The site on UPF0102 protein MBAV_006537, from Magnetobacterium, mixes greasy and charged chemistry. A helix presents tyrosine and leucine beside an aspartate, while the strand alongside is rich in lysine. A binder, here a nanobody, has to cover the nonpolar surface without stranding the charges around it. All structures and outcomes below come from a predictive model, with no experimental check.

Target sequence (possibly one domain of the protein): MVKRLLIGKYGEWVAMGYLKDLGYMIVERNYKNEAGEIDIIARDGQTVVFVEVKTRRSDTFGQPVEAITYRKRKKILNTALLYMQGLTPEPPARFDVISVKLTDNNSSTGYKKTLRHIKDAFEL

Starting nanobody: QVQLVESGGGLVQAGGSLRLSCAASGFDDDIQASAWYRQAPGKEREWVAAIDVDDGDTKYADSVKGRFTISRDNAKNTVYLQMNSLKPEDTAVYYCYVFSGDRYWGQGTQVTVSA

Structure prediction before any mutation:
């Protein structure tokens, strides 16, 4: 069983719970179309929020969370634009990044989780 | 030891006001978000309001918009819920909630709004 694949899904689950507790509505998870994938689609009131989740374990030499590359940004933008074409009237939209850092807990209770939510991380 | 201590509940007549407080202590990690939930007798716990600690953004359930205000004193690690124009349907146990890597719940404080 590949624990690293489970860590990524766990990070997305943490991010989704955080968004719900802040009053967002979760619309889609792991959305795919011909242009690419988006981890979470949520609503903040009338605004559609496209969320990319980055999950890391903190025991990898203290390396920082990698920035989203220009190519990845374009792929996310194109995926979102196709999603938005199906909505009438077109609502306001934004892109957010949620970074989830998992630190091994010396206790029996699992991971400590550190979350950063970067709103409007890049433009449409 | 993580502690969340709610205060400010009580009995009030309809149209009145209460201010709830939730003091947080013992957290190793930074607090990222605070919220209030409530649970009326025989009903499920429902989300009421939340505040993002980093940018101060606030959100409210439709049933309380315009009447309730969530706020936070970062120096005291305390979140508040100002409840105005109270209605009998606001009667519930109000729970403080904090997200700091994990989810933490307070013990609850009773708010009773009489007609």
């Amino acid at each position: 069983m590949v624990k690293r694949l489970l860590i990524g899904k766990y990070g997305e689950w943490v991010a989704m719970g955080y968004l719900k507790d802040l009053g967002y509505m979760i619309v889609e998870r792991n959305y795919k179309n011909e242009a690419g994938e988006i981890d979470i689609i949520a609503r903040d009131g009338q605004t559609v929020v496209f969320v990319e989740v980055k999950t890391r374990r903190s025991d990898t030499f203290g390396q920082p969370v990698e920035a989203i590359t220009y190519r990845k940004r374009k792929k996310i933008l194109n995926t979102a634009l196709l999603y938005m074409q199906g909505l009438t009237p077109e609502p306001p939209a934004r892109f957010d990044v949620i970074s989830v850092k998992l630190t091994d807990n010396n206790s029996s209770t699992g991971y400590k989780k550190t979350l950063r939510h970067i709103k409007d991380a890049f433009e449409l | 030891q993580v502690q969340l201590v709610e205060s400010g509940g009580g009995l009030v007549q309809a149209g009145g006001s209460l201010r709830l407080s939730c003091a947080a202590s013992g957290f190793d990690d930074d607090i990222q978000a605070s919220a209030w939930y409530r649970q009326a007798p025989g009903k499920e716990r429902e989300w009421v309001a939340a505040i993002d600690v980093d940018d101060g953004d606030t959100k409210y359930a439709d049933s309380v918009k315009g009447r309730f205000t969530i706020s936070r004193d970062n120096a005291k690690n305390t979140v508040y819920l100002q409840m105005n124009s109270l209605k009998p349907e606001d009667t519930a146990v109000y729970y403080c909630y904090v997200f700091s890597g994990d989810r933490y719940w307070g013990q609850g404080t009773q708010v009773t709004v009489s007609a």

Numbering runs sequentially along each chain and follows no antibody scheme. Each design makes replacements in the incumbent, the best nanobody so far, which is initially the starting sequence.

## Design 1: A33S+D57T+Y97D

The binder's A33 (CDR1) rests on target L22, D57 (CDR2) pairs with target K119 while lying near target D44, and Y97 (CDR3) packs against and hydrogen-bonds to target D21. With all three replaced, the nanobody is predicted to bind worse, and no reliable pose emerges. An aspartate facing D21 could be repelled, though the other replacements may share the blame.

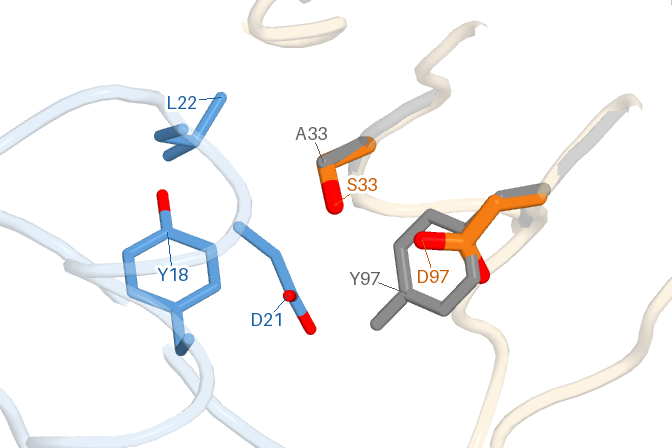
A33S and Y97D overlaid on the incumbent's pose near target Y18, D21 and L22, with old side chains gray, new ones orange and target residues blue. Here and below, any dashes link polar atoms that lie close in one sampled model; only those that persist from model to model count as bonds in the text.

## Design 2: Q32F+D52N

Q32 in CDR1 only grazes target Y18 and L115, whereas D52 in CDR2 forms a salt bridge with target K119. Computed binding goes down, and the model cannot place the nanobody with confidence. Asparagine gives up the charge that attracts K119, but the added ring may also be responsible.

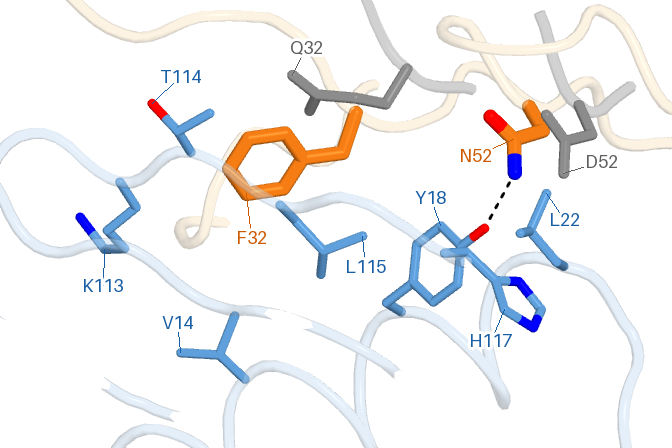
Q32F and D52N among target Y18, L22 and L115.

## Design 3: Q32F

The same glutamine, at the fringe of target Y18 and L115, now becomes phenylalanine by itself. This replacement is predicted to be harmful, again with an uncertain pose. Design 2 therefore need not owe its result to D52N. The ring may fit poorly in the loop as it stands.

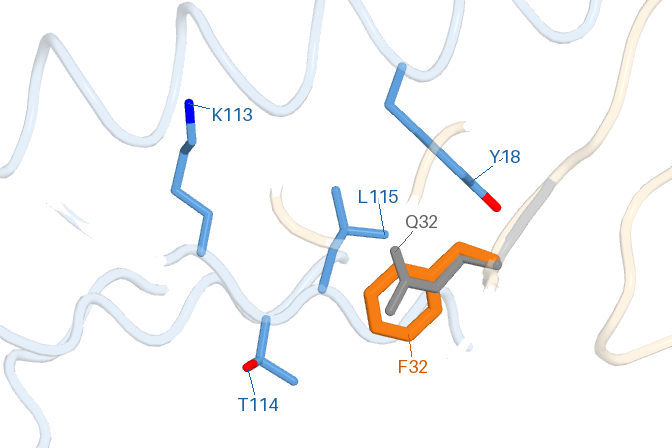
Q32F overlaid on the incumbent's pose beside target Y18, K113, T114 and L115.

## Design 4: F99D+D102F

In CDR3, F99 lies against target Y18 and L115, and D102 pairs with target K113. Exchanging their chemistries is expected to hurt, and it leaves no dependable pose. Both probably become mismatched, with a charge on nonpolar surface and a ring where a lysine had an acidic partner.

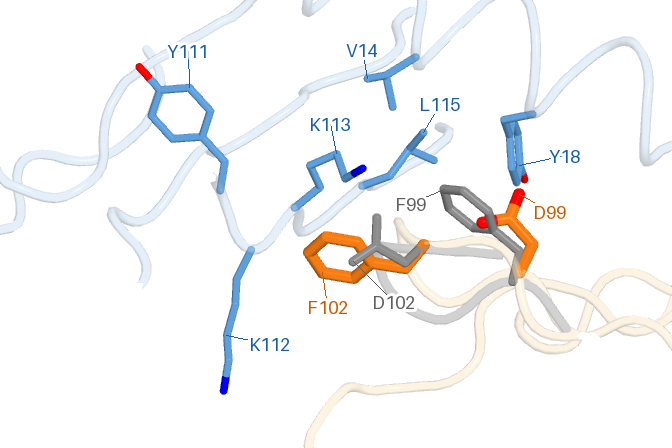
F99D and D102F overlaid on the incumbent's pose near target Y18, K113 and L115.

## Design 5: D55S

D55 in CDR2 makes a salt bridge to target K119. The serine variant is predicted to bind worse, and its placement is unresolved. Because the replacement stands alone, it suggests that this acid matters even with other aspartates nearby. Serine is shorter and cannot offset the lysine's charge.

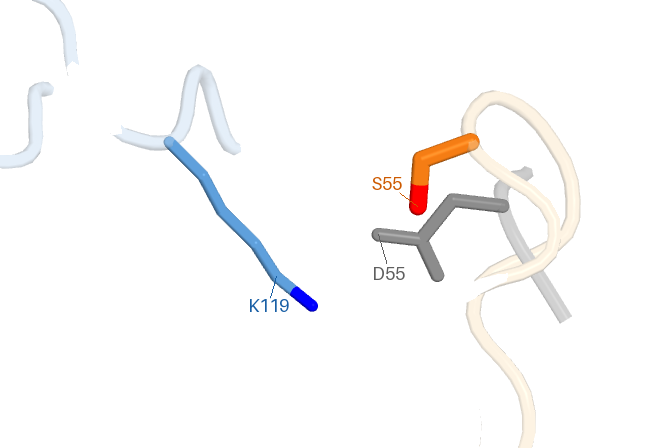
D55S beside target K119.

## Design 6: A33R+Y97A+G101R

The binder's A33 touches target L22, Y97 holds target D21, and G101 in CDR3 brushes target K113. Together the replacements are predicted to be harmful, with no trustworthy complex to inspect. Arginine may crowd position 33 or repel K113 from position 101, and alanine cannot supply the tyrosine's hydrogen bond.

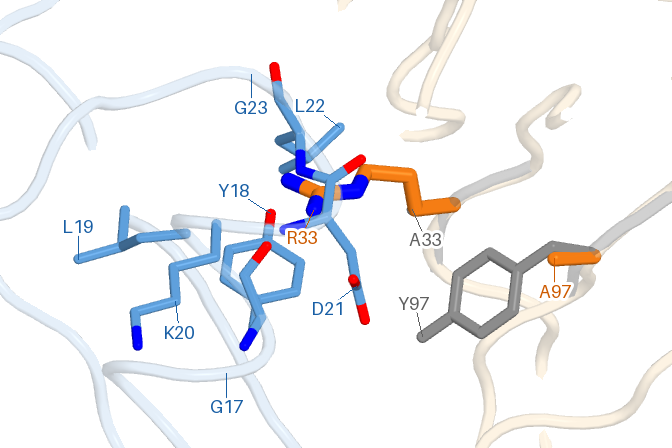
A33R and Y97A overlaid on the incumbent's pose along target Y18, D21 and L22.

## Design 7: A35R+D52E+Y97E

A35 in CDR1 has only marginal contact with target D21, the partner of binder Y97, while D52 pairs with target K119. Computed binding falls and the pose is uncertain. Although arginine might in principle pair with D21, it may lack room, and glutamate at 97 would put a like charge beside that aspartate.

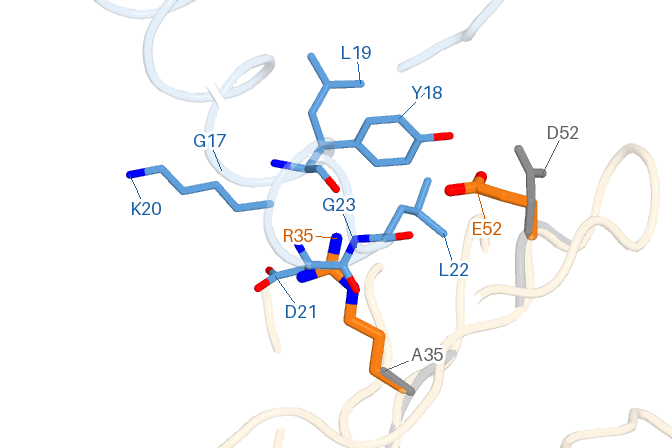
D52E and A35R overlaid on the incumbent's pose near target Y18, D21 and L22.

## Design 8: D29G+A35N+G101P

These binder residues sit at the margins: D29 (CDR1) near target K112, A35 near target D21 and G101 near target K113. The combination is expected to hurt, and the model settles on no convincing pose. Such faint contacts explain little, but adding a glycine and trading another for proline could change the shapes the loops prefer.

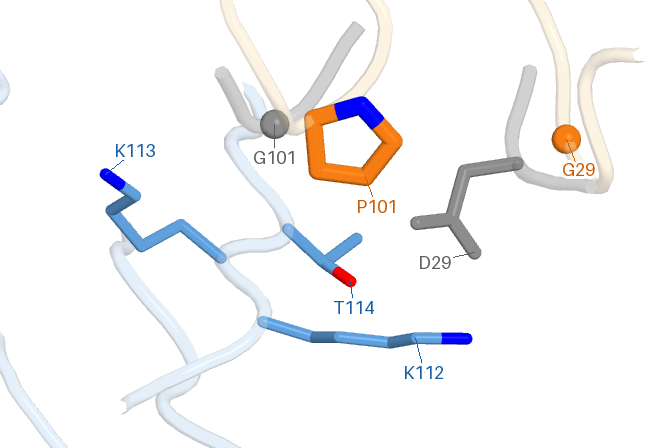
G101P and D29G overlaid on the incumbent's pose beside target K112, K113 and T114.

## Design 9: A33V+I51L

The binder's A33 sits on target L22, which I51 in CDR2 scarcely reaches. This design is predicted to bind better and becomes the incumbent.

V33 covers target Y18 as well as L22, while L51 stays peripheral. Framework W47 also meets L22, binder G101 gains a backbone-to-backbone hydrogen bond with target K113, and binder F99 leaves Y18. Valine plausibly fills nonpolar space that alanine leaves open, though its effect is not separated from that of I51L.

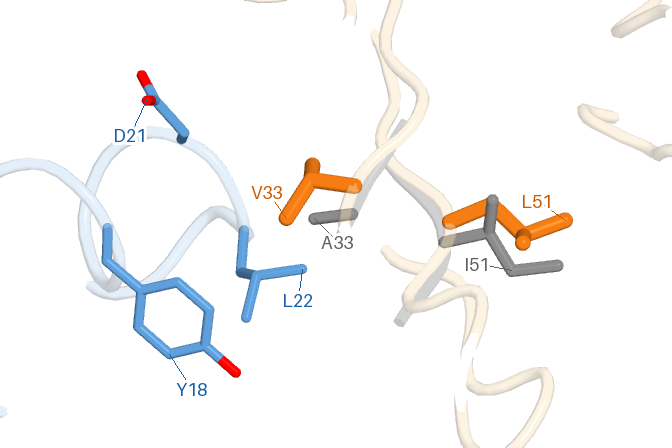
A33V and I51L next to target Y18, D21 and L22.

## Design 10: Q32W+K59F

In the new incumbent, Q32 hydrogen-bonds to the backbone of target L115. K59 in CDR2 lies across target G23, Y24 and D44 and forms a salt bridge with D44, close to the like charge of target K119. Computed binding goes down sharply, with no credible pose. The lost salt bridge and the bulk of tryptophan are both possible causes.

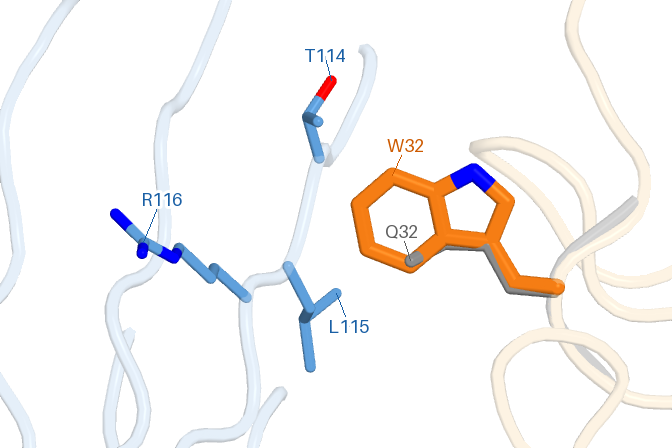
Q32W overlaid on the incumbent's pose beside target T114, L115 and R116.

## Design 11: D57N

The binder's D57 has mixed surroundings, attracted to target K119 but close to the acidic target D44. With asparagine there, the nanobody is predicted to bind far worse and cannot be placed reliably. The amide keeps roughly the same shape, so the charge likely matters: pairing with K119 seems to outweigh any repulsion from D44.

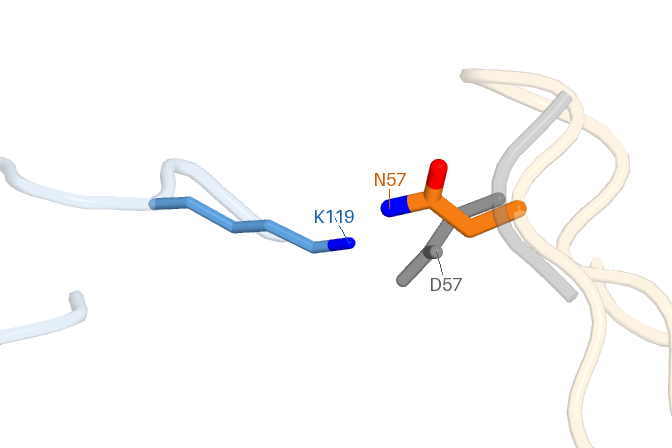
D57N beside target K119.

## Design 12: D28I

D28 in CDR1 has no lasting contact with the target. Its replacement is predicted to be helpful, and isoleucine is carried forward.

I28 makes no stable contact either. Elsewhere, binder V33 reaches target D21, F99 returns to target Y18, and K59 no longer sits close to target K119, while G101 loses its backbone bond to target K113. Direct contact does not explain the gain, which may come from a change in how CDR1 folds.

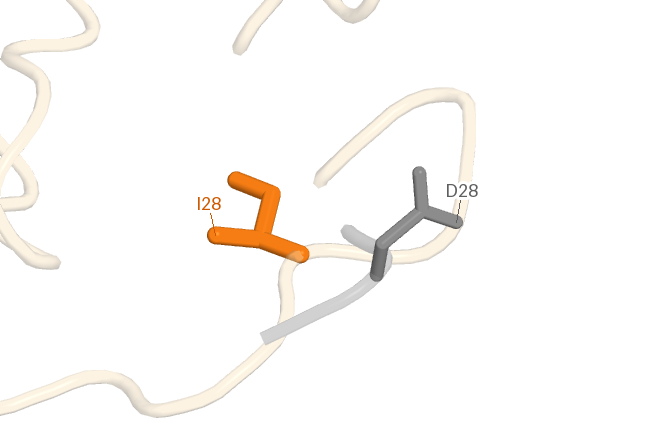
D28I with the earlier binder overlaid on the new pose and no target residue near enough to draw.

## Design 13: Q32F

By now the binder's Q32 both packs against target Y18 and hydrogen-bonds to the backbone of target L115. In this setting phenylalanine is expected to hurt badly, and the incumbent keeps Q32.

The ring lies on target T114 and L115, but the glutamine's contacts are gone and binder F99 loses L115. The new packing apparently fails to repay those losses.

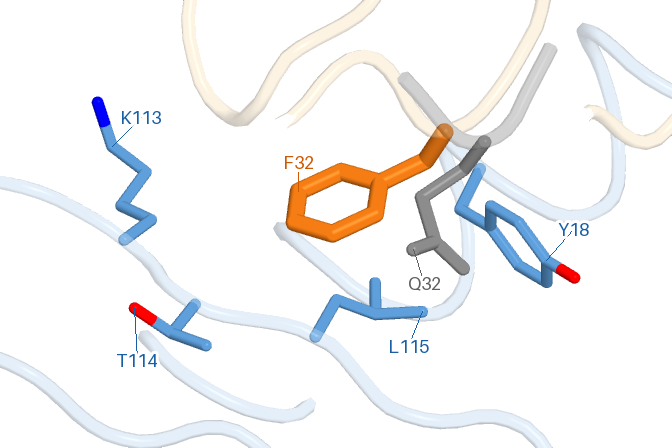
Q32F among target Y18, K113, T114 and L115.

## Design 14: D30E+Q32F+S100T

D30 in CDR1 skims target T114 and L115, Q32 contacts target Y18 and the L115 backbone, and S100 in CDR3 just reaches target K113. Computed binding goes up, and all three replacements enter the incumbent.

E30 packs on target T114 and forms a salt bridge with target R116. F32 stretches along target K113, T114 and L115, while T100 remains marginal. Binder D52 gives up target K119 to pack against and hydrogen-bond with target Y18, and K59 meets target L22. Framework Y37 loses its hydrogen bond to target D21, and F99 leaves L115.

Since Q32F alone is predicted to be very harmful in the same background, its companions make the difference. The longer glutamate may anchor CDR1 where the ring fits better, but D30E and S100T are not tested apart.

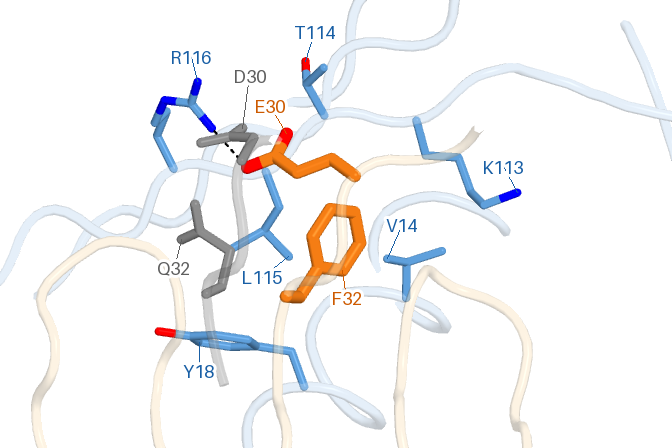
Q32F and D30E along target K113, T114, L115 and R116.

## Design 15: L51I+D52Q+T100S

The binder's L51 and T100, at the edges of target L22 and K113 respectively, revert to their starting identities. D52 packs on target Y18 and L22 and hydrogen-bonds to Y18. The result is predicted to bind much worse.

Q52 hydrogen-bonds to target Y18 and K119 and keeps L22, but no longer packs on Y18. The reverted residues remain peripheral. Binder D29 gains a salt bridge with target K112 and G101 a hydrogen bond to target K113, K59 shifts from target L22 to Y24, and F99 loses target G17. A looser fit on the helix may outweigh the added polar contacts, though no single replacement can be blamed.

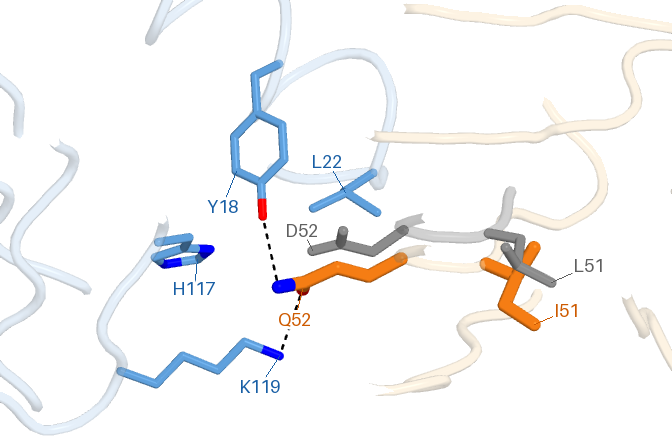
D52Q and L51I near target Y18, L22 and K119.

## Design 16: S34M+L51I

S34 in CDR1 makes no consistent target contact, and binder L51 only grazes target L22. The pair is predicted to be harmful. Neither new side chain changes its contacts, and binder E30 adds packing on target K112. The interface offers no clear explanation, so the cause may lie in the nanobody's own packing.

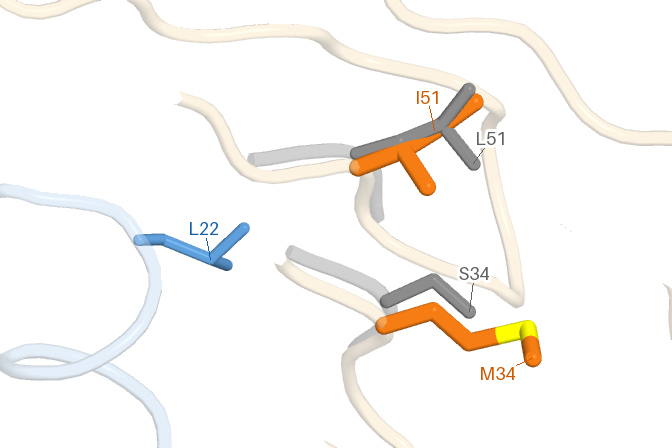
L51I and S34M with target L22.

## Design 17: L51W+Y97N+F99K

The binder's L51 borders target L22, Y97 grips target D21, and F99 covers target G17, Y18 and D21. Computed binding drops steeply, leaving the pose undetermined. Removing both CDR3 rings probably strips away the broad surface that lies against the helix, and tryptophan may be too large for position 51.

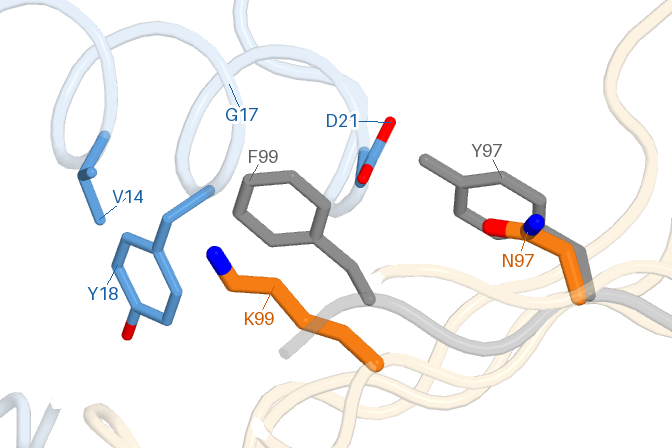
F99K and Y97N overlaid on the incumbent's pose near target V14, G17, Y18 and D21.

## Design 18: E30S+D55L+K59L

The binder's E30, D55 and K59 form salt bridges with target R116, K119 and D44 respectively. E30 also packs on target T114, and K59 on target L22. Neutralizing them together is expected to hurt severely, and no reliable pose remains. The likely cause is lost charge pairing, in line with design 5.

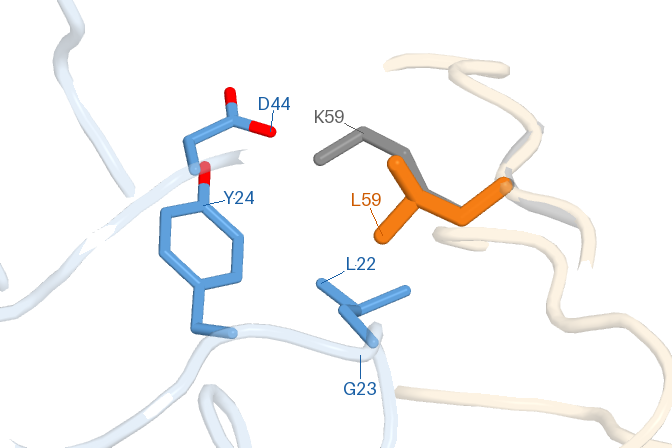
K59L overlaid on the incumbent's pose beside target L22, G23, Y24 and D44.

## The resulting nanobody

Design 14 is the best overall, carrying D28I+D30E+Q32F+A33V+I51L+S100T relative to the start. It is predicted to bind far better than the starting nanobody, and its modelled interface is confident.

Final sequence: QVQLVESGGGLVQAGGSLRLSCAASGFIDEIFVSAWYRQAPGKEREWVAALDVDDGDTKYADSVKGRFTISRDNAKNTVYLQMNSLKPEDTAVYYCYVFTGDRYWGQGTQVTVSA

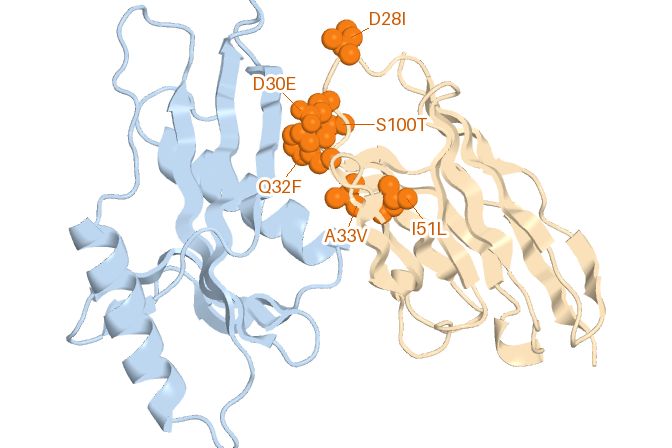
The final complex, with the target pale blue, the binder pale orange and side chains that differ from the start as orange spheres.

## What this target wants

The predictions favor close nonpolar cover of the target's helix. Compact V33 and A50 join framework W47 on target L22, and the aromatic Y97 and F99 lie over the stretch from target G17 to D21. Within that patch, binder Y97 hydrogen-bonds to target D21, W47 to its backbone, and D52 to target Y18.

Around the patch, the predictions favor complementary charges: acids at binder positions 55 and 57 for target K119, at 30 for target R116 and at 102 for target K113, with lysine at 59 for target D44. The evidence is cleanest at 55 and 57, where single replacements lower computed binding. Phenylalanine at 32 suits the target's strand, but is favored only alongside E30 and T100. Isoleucine at 28 is predicted to help without touching the target.

The predictions argue against neutralizing the acids at 55 and 57 or introducing F32 alone. Less firmly, because the replacements come in groups, they also disfavor removing the CDR3 rings, placing an acid opposite target D21, or putting bulky charged side chains at binder positions 33 and 35.